# Redesigning a nanobody against a Bacteroidales helix-turn-helix protein

The target is a DNA-binding helix-turn-helix protein from Bacteroidales.

Target sequence: MNIKEQIQKRGFTVSQVAALMTNKNGGKGITQSSLSQIINGNPSLDKLKEIASIIGISVSELLQDETSNIIICPVCGAKLELNKKEE

Starting nanobody, numbered sequentially like the target: QVQLVESGGGLVQAGGSLRLSCAASGFTGSIANSHWYRQAPGKEREWVAAINNEDDKTHYADSVKGRFTISRDNAKNTVYLQMNSLKPEDTAVYYCNVLIEDDEGQLALYWGQGTQVTVSA

The two are predicted to dock like this:
């Protein structure tokens, strides 16, 4: 799981996403350092949903491994395999 | 208030080309980052392409690499998506999404209403 790569792949910086997240007081913006700690740690489902919403993808896509087609369902924990759509 | 107007969609045969535009107005400051998304009927919205205003780096979904090109014109506050070698699976409503930084350094994301692209076999 590499959330930083998913942010950067969609053209955002960690600083930009941090500026759009909700702080503990209910206001807008957390520090880049705080978001980096969340990303490198074990983020809650609520934090994952918030990040995914900001960069415009699903939580499933946010958790996708760049080197495999396998993702982990954040609700059920099941391993899911992504298949390419045939043209 | 901020308005995003997408244009350039339409009906085109497979192998054809279209150029989408997204003009942003009604704000102070500048566009920091621009994106294109698409949503086909009955599908979830899919990220397509992005351009970062700071370094002009572009990013593409694997399904469109080599066929689509994102670009921007800062003087017009407009982002473009050149779509070449179109396929029926590219049929979707295309949405622009922009990150705007105001004069006080505050960031906010805005979405357009979308433009229909239909690619016939």
């Amino acid at each position: 799981m590499n959330i930083k790569e998913q942010i950067q792949k969609r053209g955002f910086t960690v600083s930009q996403v941090a500026a759009l997240m909700t702080n503990k007081n209910g206001g807008k913006g957390i520090t880049q350092s705080s978001l980096s700690q969340i990303i490198n740690g074990n983020p809650s489902l609520d934090k994952l949903k918030e990040i995914a919403s900001i960069i415009g993808i699903s939580v499933s896509e946010l958790l996708q491994d760049e080197t495999s087609n396998i993702i982990i369902c954040p609700v059920c924990g099941a391993k899911l395999e992504l298949n390419k759509k045939e043209e | 208030q901020v308005q995003l107007v997408e244009s350039g969609g339409g009906l085109v045969q497979a192998g054809g080309s279209l150029r989408l535009s997204c003009a942003a107005s009604g704000f102070t400051g500048s566009i920091a980052n621009s994106h294109w998304y698409r949503q086909a009927p009955g599908k979830e919205r899919e990220w397509v392409a992005a351009i970062n205003n700071e370094d002009d780096k572009t990013h593409y979904a694997d399904s469109v690499k080599g066929r689509f090109t994102i670009s921007r014109d800062n003087a017009k506050n407009t982002v473009y998506l050149q779509m070449n070698s179109l396929k029926p699976e590219d049929t979707a409503v295309y949405y622009c999404n922009v990150l705007i930084e105001d004069d006080e350094g505050q960031l906010a994301l805005y979405w357009g209403q979308g433009t229909q692209v239909t690619v016939s076999a």

Every structure and outcome here is a computer prediction, not a laboratory measurement.

## Design 1: Met35, Trp59, Phe109

The binder gets methionine in place of His35, tryptophan in place of His59 and phenylalanine in place of Leu109. The predicted call: far worse.

In the starting design, our first reference, His35 (CDR1) hydrogen-bonds to the target's Arg10 backbone and touches its Phe12. His59 (CDR2) rests against target Lys9 and Gly11, and Leu109 (CDR3) against target Phe12, Leu20 and Ile54. The variant has no reliable pose, so crowding by the larger rings is only a guess.

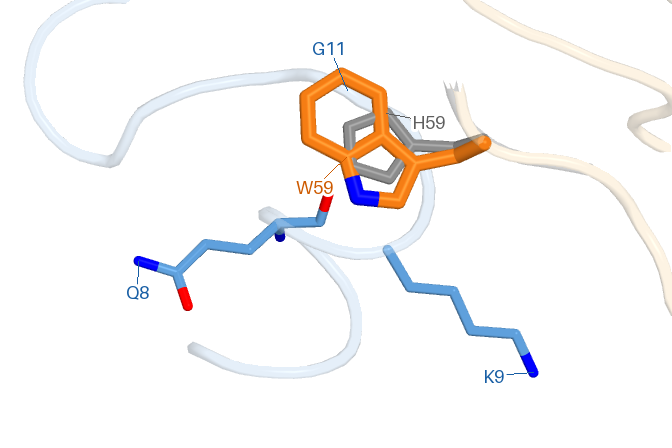
Tryptophan in place of His59 near target Gln8, Lys9 and Gly11, overlaid on the reference pose, with the old side chain gray, the new one orange and target residues blue. Throughout, dashed lines are the polar contacts of just the one model drawn; the description keeps to bonds found in a majority of the models.

## Design 2: Phe33, Tyr35, Ile52

With phenylalanine in place of Asn33, tyrosine in place of His35 and isoleucine in place of Asn52, the binder is expected to bind much less tightly.

Asn33 in CDR1 hydrogen-bonds to the target's Gly11 backbone, which a phenylalanine side chain cannot do. Asn52 in CDR2 only grazes the target. No convincing complex emerges, and the swaps cannot be judged separately.

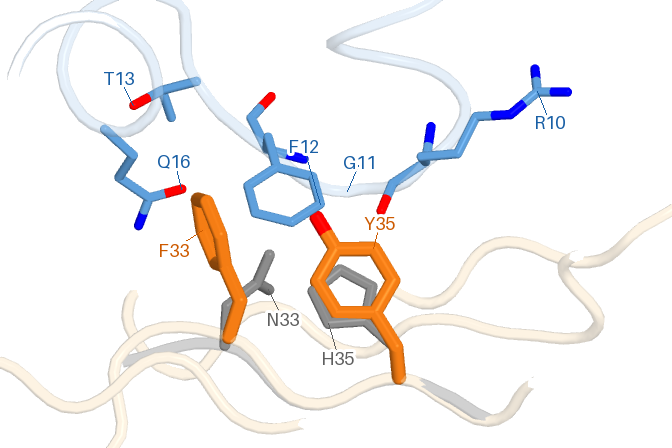
Phe33 and Tyr35 overlaid on the reference pose, near target Arg10, Gly11, Phe12 and Gln16.

## Design 3: Val99, Ile107, Lys109

The binder with valine in place of Leu99, isoleucine in place of Leu107 and lysine in place of Leu109 is predicted to fall far short of the reference.

These CDR3 leucines cover the target's Phe12, Gln16, Ala19, Leu20 and Ile54, and the backbone at 107 hydrogen-bonds to its Lys28. Putting a charge on this largely nonpolar patch is plausibly costly, though the new pose is too uncertain to tell.

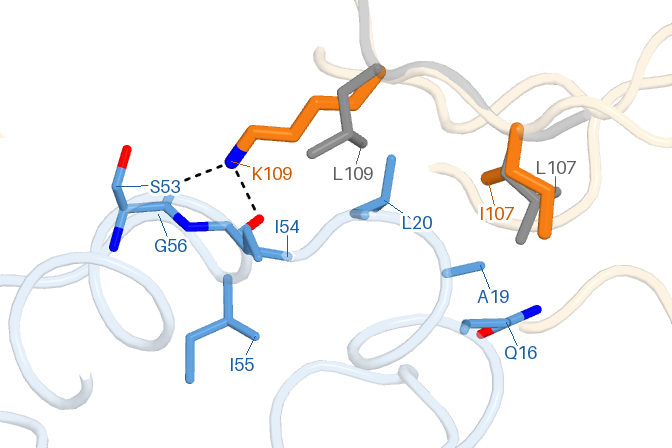
Ile107 and Lys109 near target Gln16, Ala19, Leu20 and Ile54.

## Design 4: Glu106

In silico, glutamate in place of Gln106 leaves affinity about on par with the reference.

Neither side chain at this CDR3 position keeps a contact with the target, which probably explains the indifference. Elsewhere, binder Glu44 comes near the like-charged target Glu61 without evident cost. The reference keeps Gln106.

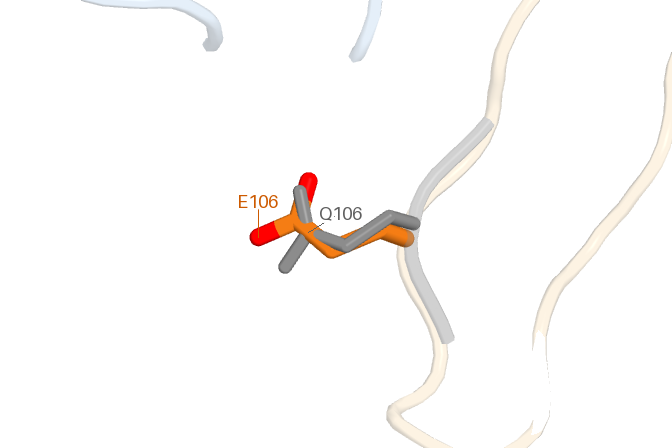
Glutamate in place of Gln106, with no target residue close enough to draw.

## Design 5: Thr50

With threonine in place of Ala50, predicted binding is enhanced.

Alanine at this CDR2 position hardly reaches the target's Arg10 and Gly11. Threonine fits against both and hydrogen-bonds to the Arg10 backbone. As the only swap, it earns the credit, probably by filling a small gap while offering a hydroxyl. This design becomes the reference.

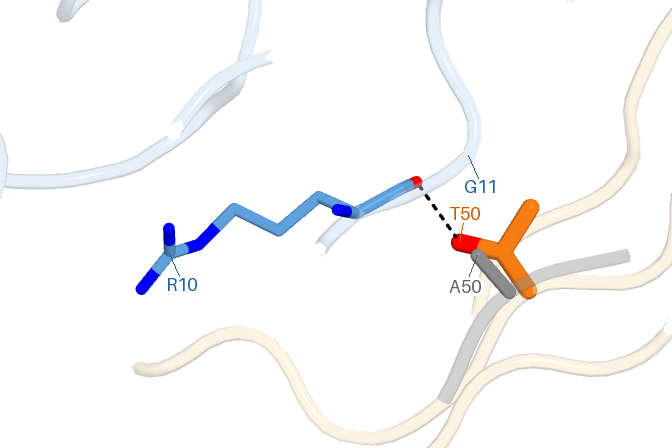
Threonine in place of Ala50 beside target Arg10 and Gly11.

## Design 6: Ser33, Phe35, Thr107

Next come serine in place of Asn33, phenylalanine in place of His35 and threonine in place of Leu107. The computed call: far worse.

In this reference, Asn33 hydrogen-bonds to target Gly11 and Gln16; the shorter serine only brushes them. Thr107 gives up leucine's close fit and the backbone bond to target Lys28, while Phe35 still meets target Phe12. Binder Asn52 also loses a bond to target Gly11, though His59 gains contact with target Arg10. The smaller side chains seem to lack reach.

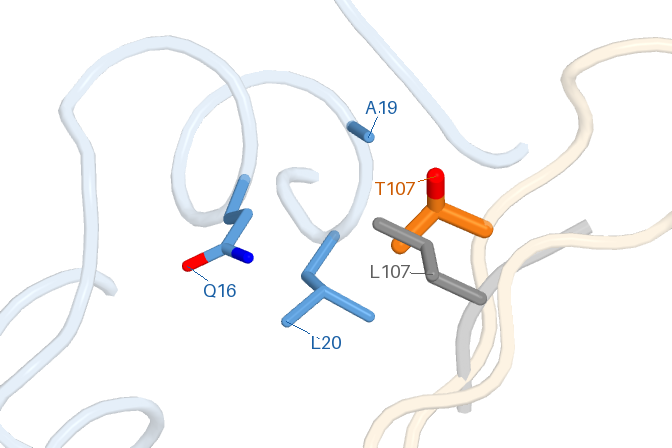
Threonine in place of Leu107 near target Gln16, Ala19 and Leu20.

## Design 7: His33, Phe52, Asn59

With histidine in place of Asn33, phenylalanine in place of Asn52 and asparagine in place of His59, much weaker binding is expected.

All three original residues meet the target's Gly11, the asparagines through hydrogen bonds to its backbone. Rings may fit poorly there, but the variant cannot be placed with confidence.

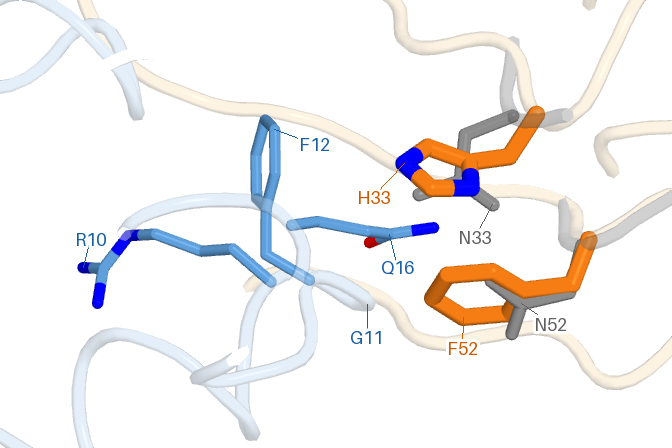
His33 and Phe52 overlaid on the reference pose, near target Arg10, Gly11, Phe12 and Gln16.

## Design 8: Tyr35, Tyr59, Ser103, Ser108

The binder with tyrosine in place of both His35 and His59, serine in place of Asp103 and serine in place of Ala108 is predicted to outbind the reference.

The tyrosines keep the histidines' contacts, 35 with target Phe12 and 59 with target Gly11, perhaps with broader coverage. In CDR3, Ser108 turns a glancing contact into a hydrogen bond with target Lys28, while position 103 stays uninvolved. The gain comes despite Asn33 losing its bond to target Gln16 and Asn52 its bond to target Gly11.

No swap can claim sole credit, and all four enter the reference. Tyr35 also appeared in design 2, a reminder that a group's result need not describe each member.

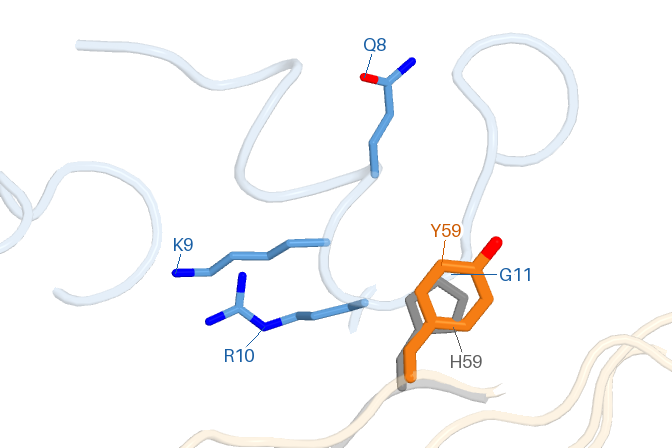
Tyrosine in place of His59 near target Lys9, Arg10 and Gly11.

## Design 9: Tyr33, Asn59, Lys99

With tyrosine in place of Asn33, asparagine in place of Tyr59 and lysine in place of Leu99, modelled affinity declines steeply.

The swaps remove the residues meeting the target's Gly11 at 33 and 59, and put a charge where leucine lay against its Gln16 and Leu20. Any of these could matter; there is no dependable pose to inspect.

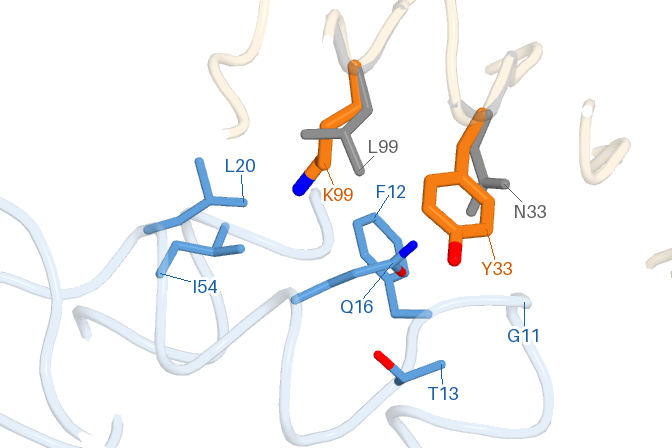
Tyr33 and Lys99 overlaid on the reference pose, near target Gly11, Phe12, Gln16 and Leu20.

## Design 10: Gln35, Lys59, Ala109

Given glutamine in place of Tyr35, lysine in place of Tyr59 and alanine in place of Leu109, binding is presumably much reduced.

Gln35 and Lys59 still touch target Phe12 and Gly11, but flexible chains may cover them less well than rings. Ala109 retains target Leu20 and loses Ile54, suggesting thinner hydrophobic contact.

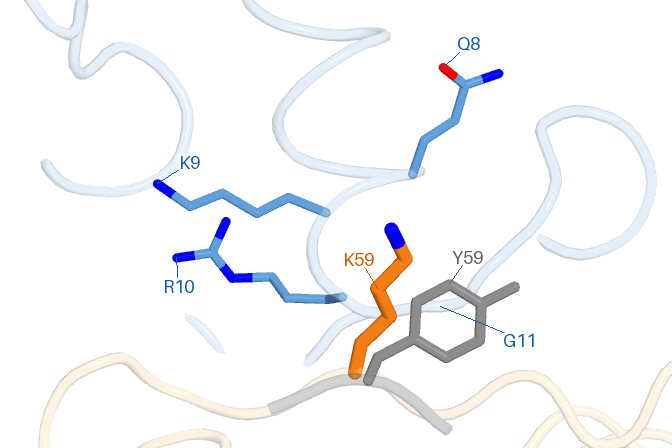
Lysine in place of Tyr59 near target Lys9, Arg10 and Gly11.

## Design 11: Gln33, Tyr107, Thr108

Here we have glutamine in place of Asn33, tyrosine in place of Leu107 and threonine in place of Ser108. The predicted call: far worse.

The contacts do not explain it. Gln33 keeps the bond to target Gly11 and adds one to Gln16, Tyr107 extends over target Ala19 and Leu20, and Thr108 still bonds to target Lys28. More contacts need not mean a better design.

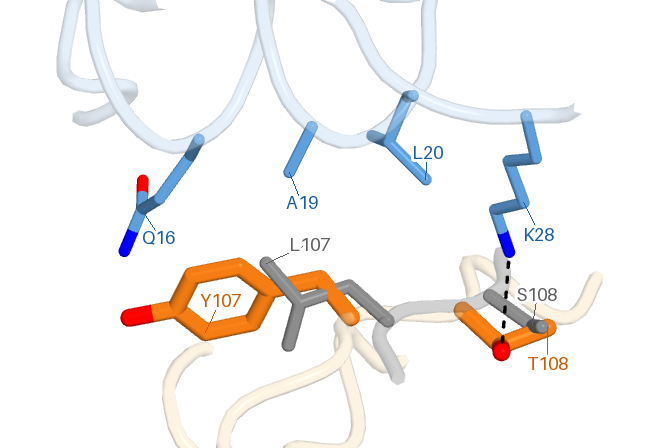
Tyr107 and Thr108 near target Gln16, Ala19, Leu20 and Lys28.

## Design 12: His35, Thr59, Phe107, Phe109

With histidine in place of Tyr35, threonine in place of Tyr59 and phenylalanine in place of both Leu107 and Leu109, the binder should, by prediction, bind far less tightly.

No clear binding mode appears. His35 served in earlier references, so suspicion leans toward the smaller residue by target Gly11 or the rings facing target Gln16, Leu20 and Ile54.

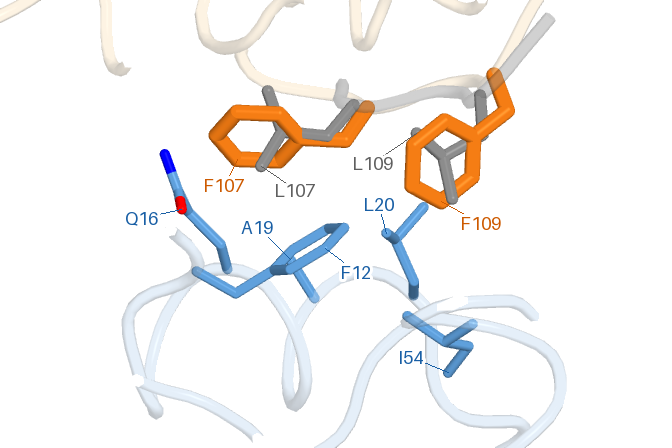
Phe107 and Phe109 near target Phe12, Gln16, Leu20 and Ile54.

## Design 13: Asn35, Ile107, Arg108

The binder with asparagine in place of Tyr35, isoleucine in place of Leu107 and arginine in place of Ser108 is computed to underperform the reference badly.

Ile107 shifts from target Gln16 to Ala19, and both 107 and 108 lose their hydrogen bonds to target Lys28, whose positive charge may repel arginine. Asn35 still touches target Phe12, now joined by binder Leu99, evidently without compensating.

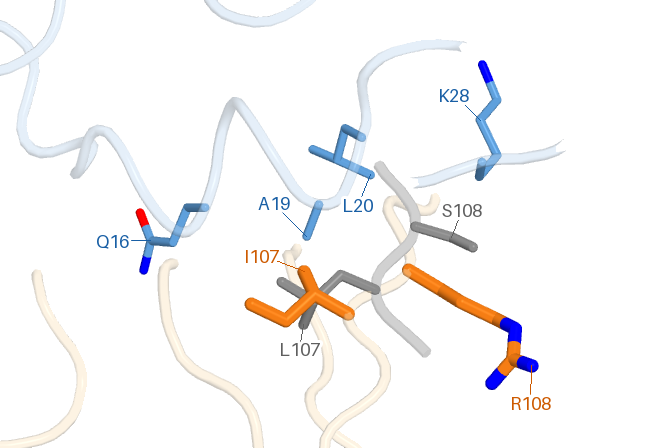
Ile107 and Arg108 near target Gln16, Ala19, Leu20 and Lys28.

## Design 14: Ile32, Gly56, Arg101

In silico, isoleucine in place of Ala32, glycine in place of Asp56 and arginine in place of Glu101 improve affinity over the reference.

Ile32 in CDR1 newly skims target Gln16. Positions 56 (CDR2) and 101 (CDR3) make no lasting contact before or after, so contacts explain little. Altered loop shape or the removal of negative charge might contribute. All three swaps carry forward.

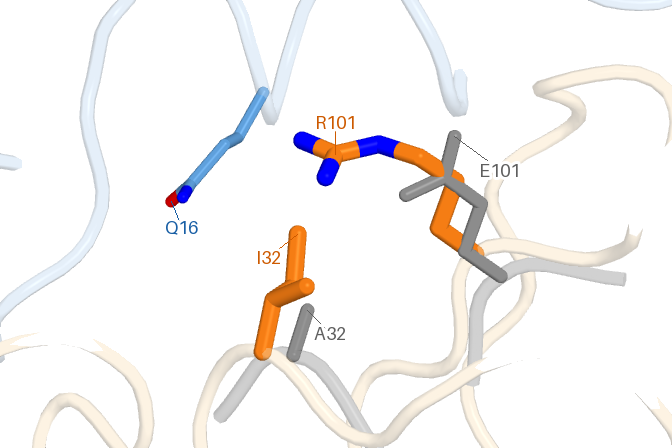
Ile32 and Arg101 with target Gln16.

## Design 15: Met35, Ile107, Val109

With methionine in place of Tyr35, isoleucine in place of Leu107 and valine in place of Leu109, predicted binding is greatly reduced.

Met35 still meets target Phe12, and Ile107 keeps leucine's contacts while adding target Leu20. Val109, however, loses target Ile54 and scarcely reaches Leu20. Binder Leu99 trades target Leu20 for Phe12, and Asn33 regains its bond to target Gln16. As in design 10, a shorter residue at 109 and the loss of the ring at 35 are both suspects.

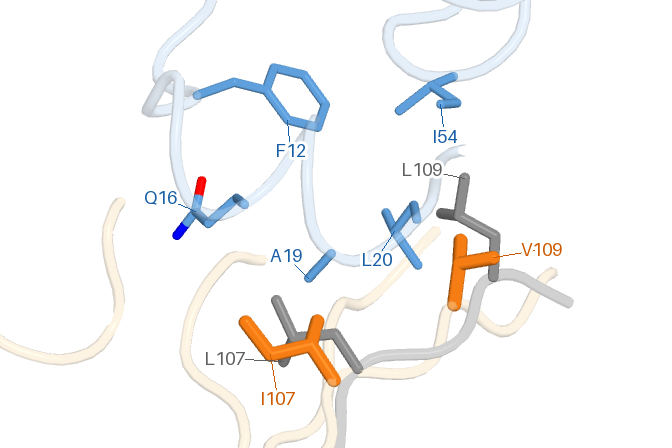
Ile107 and Val109 near target Gln16, Ala19, Leu20 and Ile54.

## Design 16: Val35, Glu59, Tyr109

The binder gets valine in place of Tyr35, glutamate in place of Tyr59 and tyrosine in place of Leu109. The computed call: far worse.

The rings against target Phe12 and Gly11 are gone, and a bulkier, more polar residue replaces the leucine against target Leu20 and Ile54. With no trustworthy pose, the cause stays open.

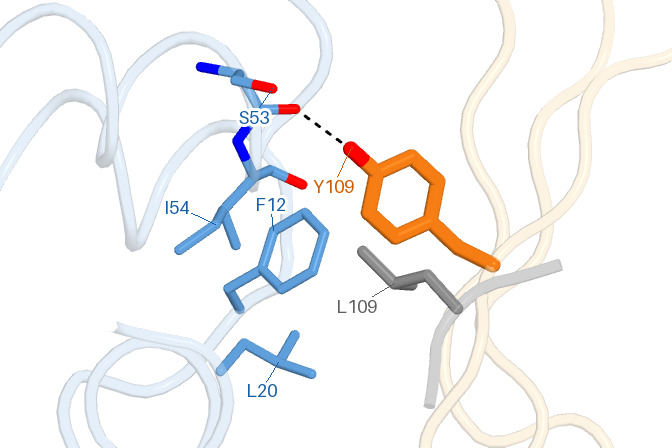
Tyrosine in place of Leu109 near target Phe12, Leu20 and Ile54.

## The final design

Design 14 is the best overall, predicted to bind far better than the start through a confidently modelled interface. It combines Ile32, Tyr35, Thr50, Gly56, Tyr59, Arg101, Ser103 and Ser108.

Final sequence: QVQLVESGGGLVQAGGSLRLSCAASGFTGSIINSYWYRQAPGKEREWVATINNEDGKTYYADSVKGRFTISRDNAKNTVYLQMNSLKPEDTAVYYCNVLIRDSEGQLSLYWGQGTQVTVSA

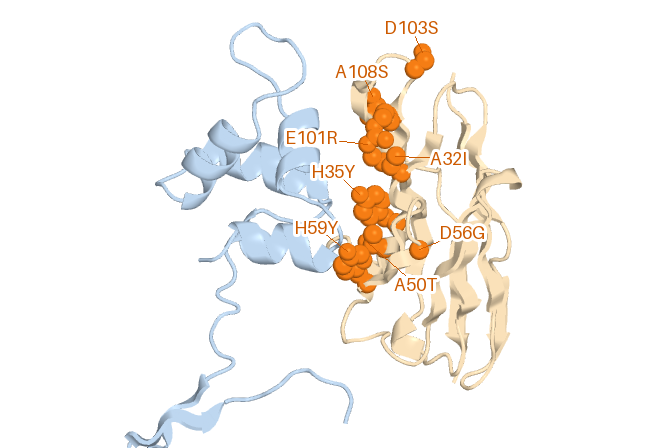
The final complex, target pale blue and binder pale orange, with side chains that differ from the start as orange spheres.

## What this target wants

Around the target's Arg10, Gly11 and Phe12, the predictions favor compact hydrogen-bonding side chains at binder positions 33 (asparagine) and 50 (threonine), with tyrosines at 35 and 59. Thr50 is the only gain traced to a single swap.

Over the target's Gln16, Ala19, Leu20 and Ile54, they favor leucines at binder positions 99, 107 and 109. Target Lys28 takes hydrogen bonds from the backbone at 107 and from a small hydroxyl side chain, Ser108. The binder's framework, never varied here, completes the interface: Tyr37 meets target Ile55 and Gly56, Glu44 bonds to target Ser58, and Trp47 lies against target Arg10.

The predictions argue against replacing Asn33, putting charges, rings or shorter side chains among the leucines, and placing arginine beside target Lys28. Those warnings all come from grouped swaps, so no single substitution is shown to be at fault.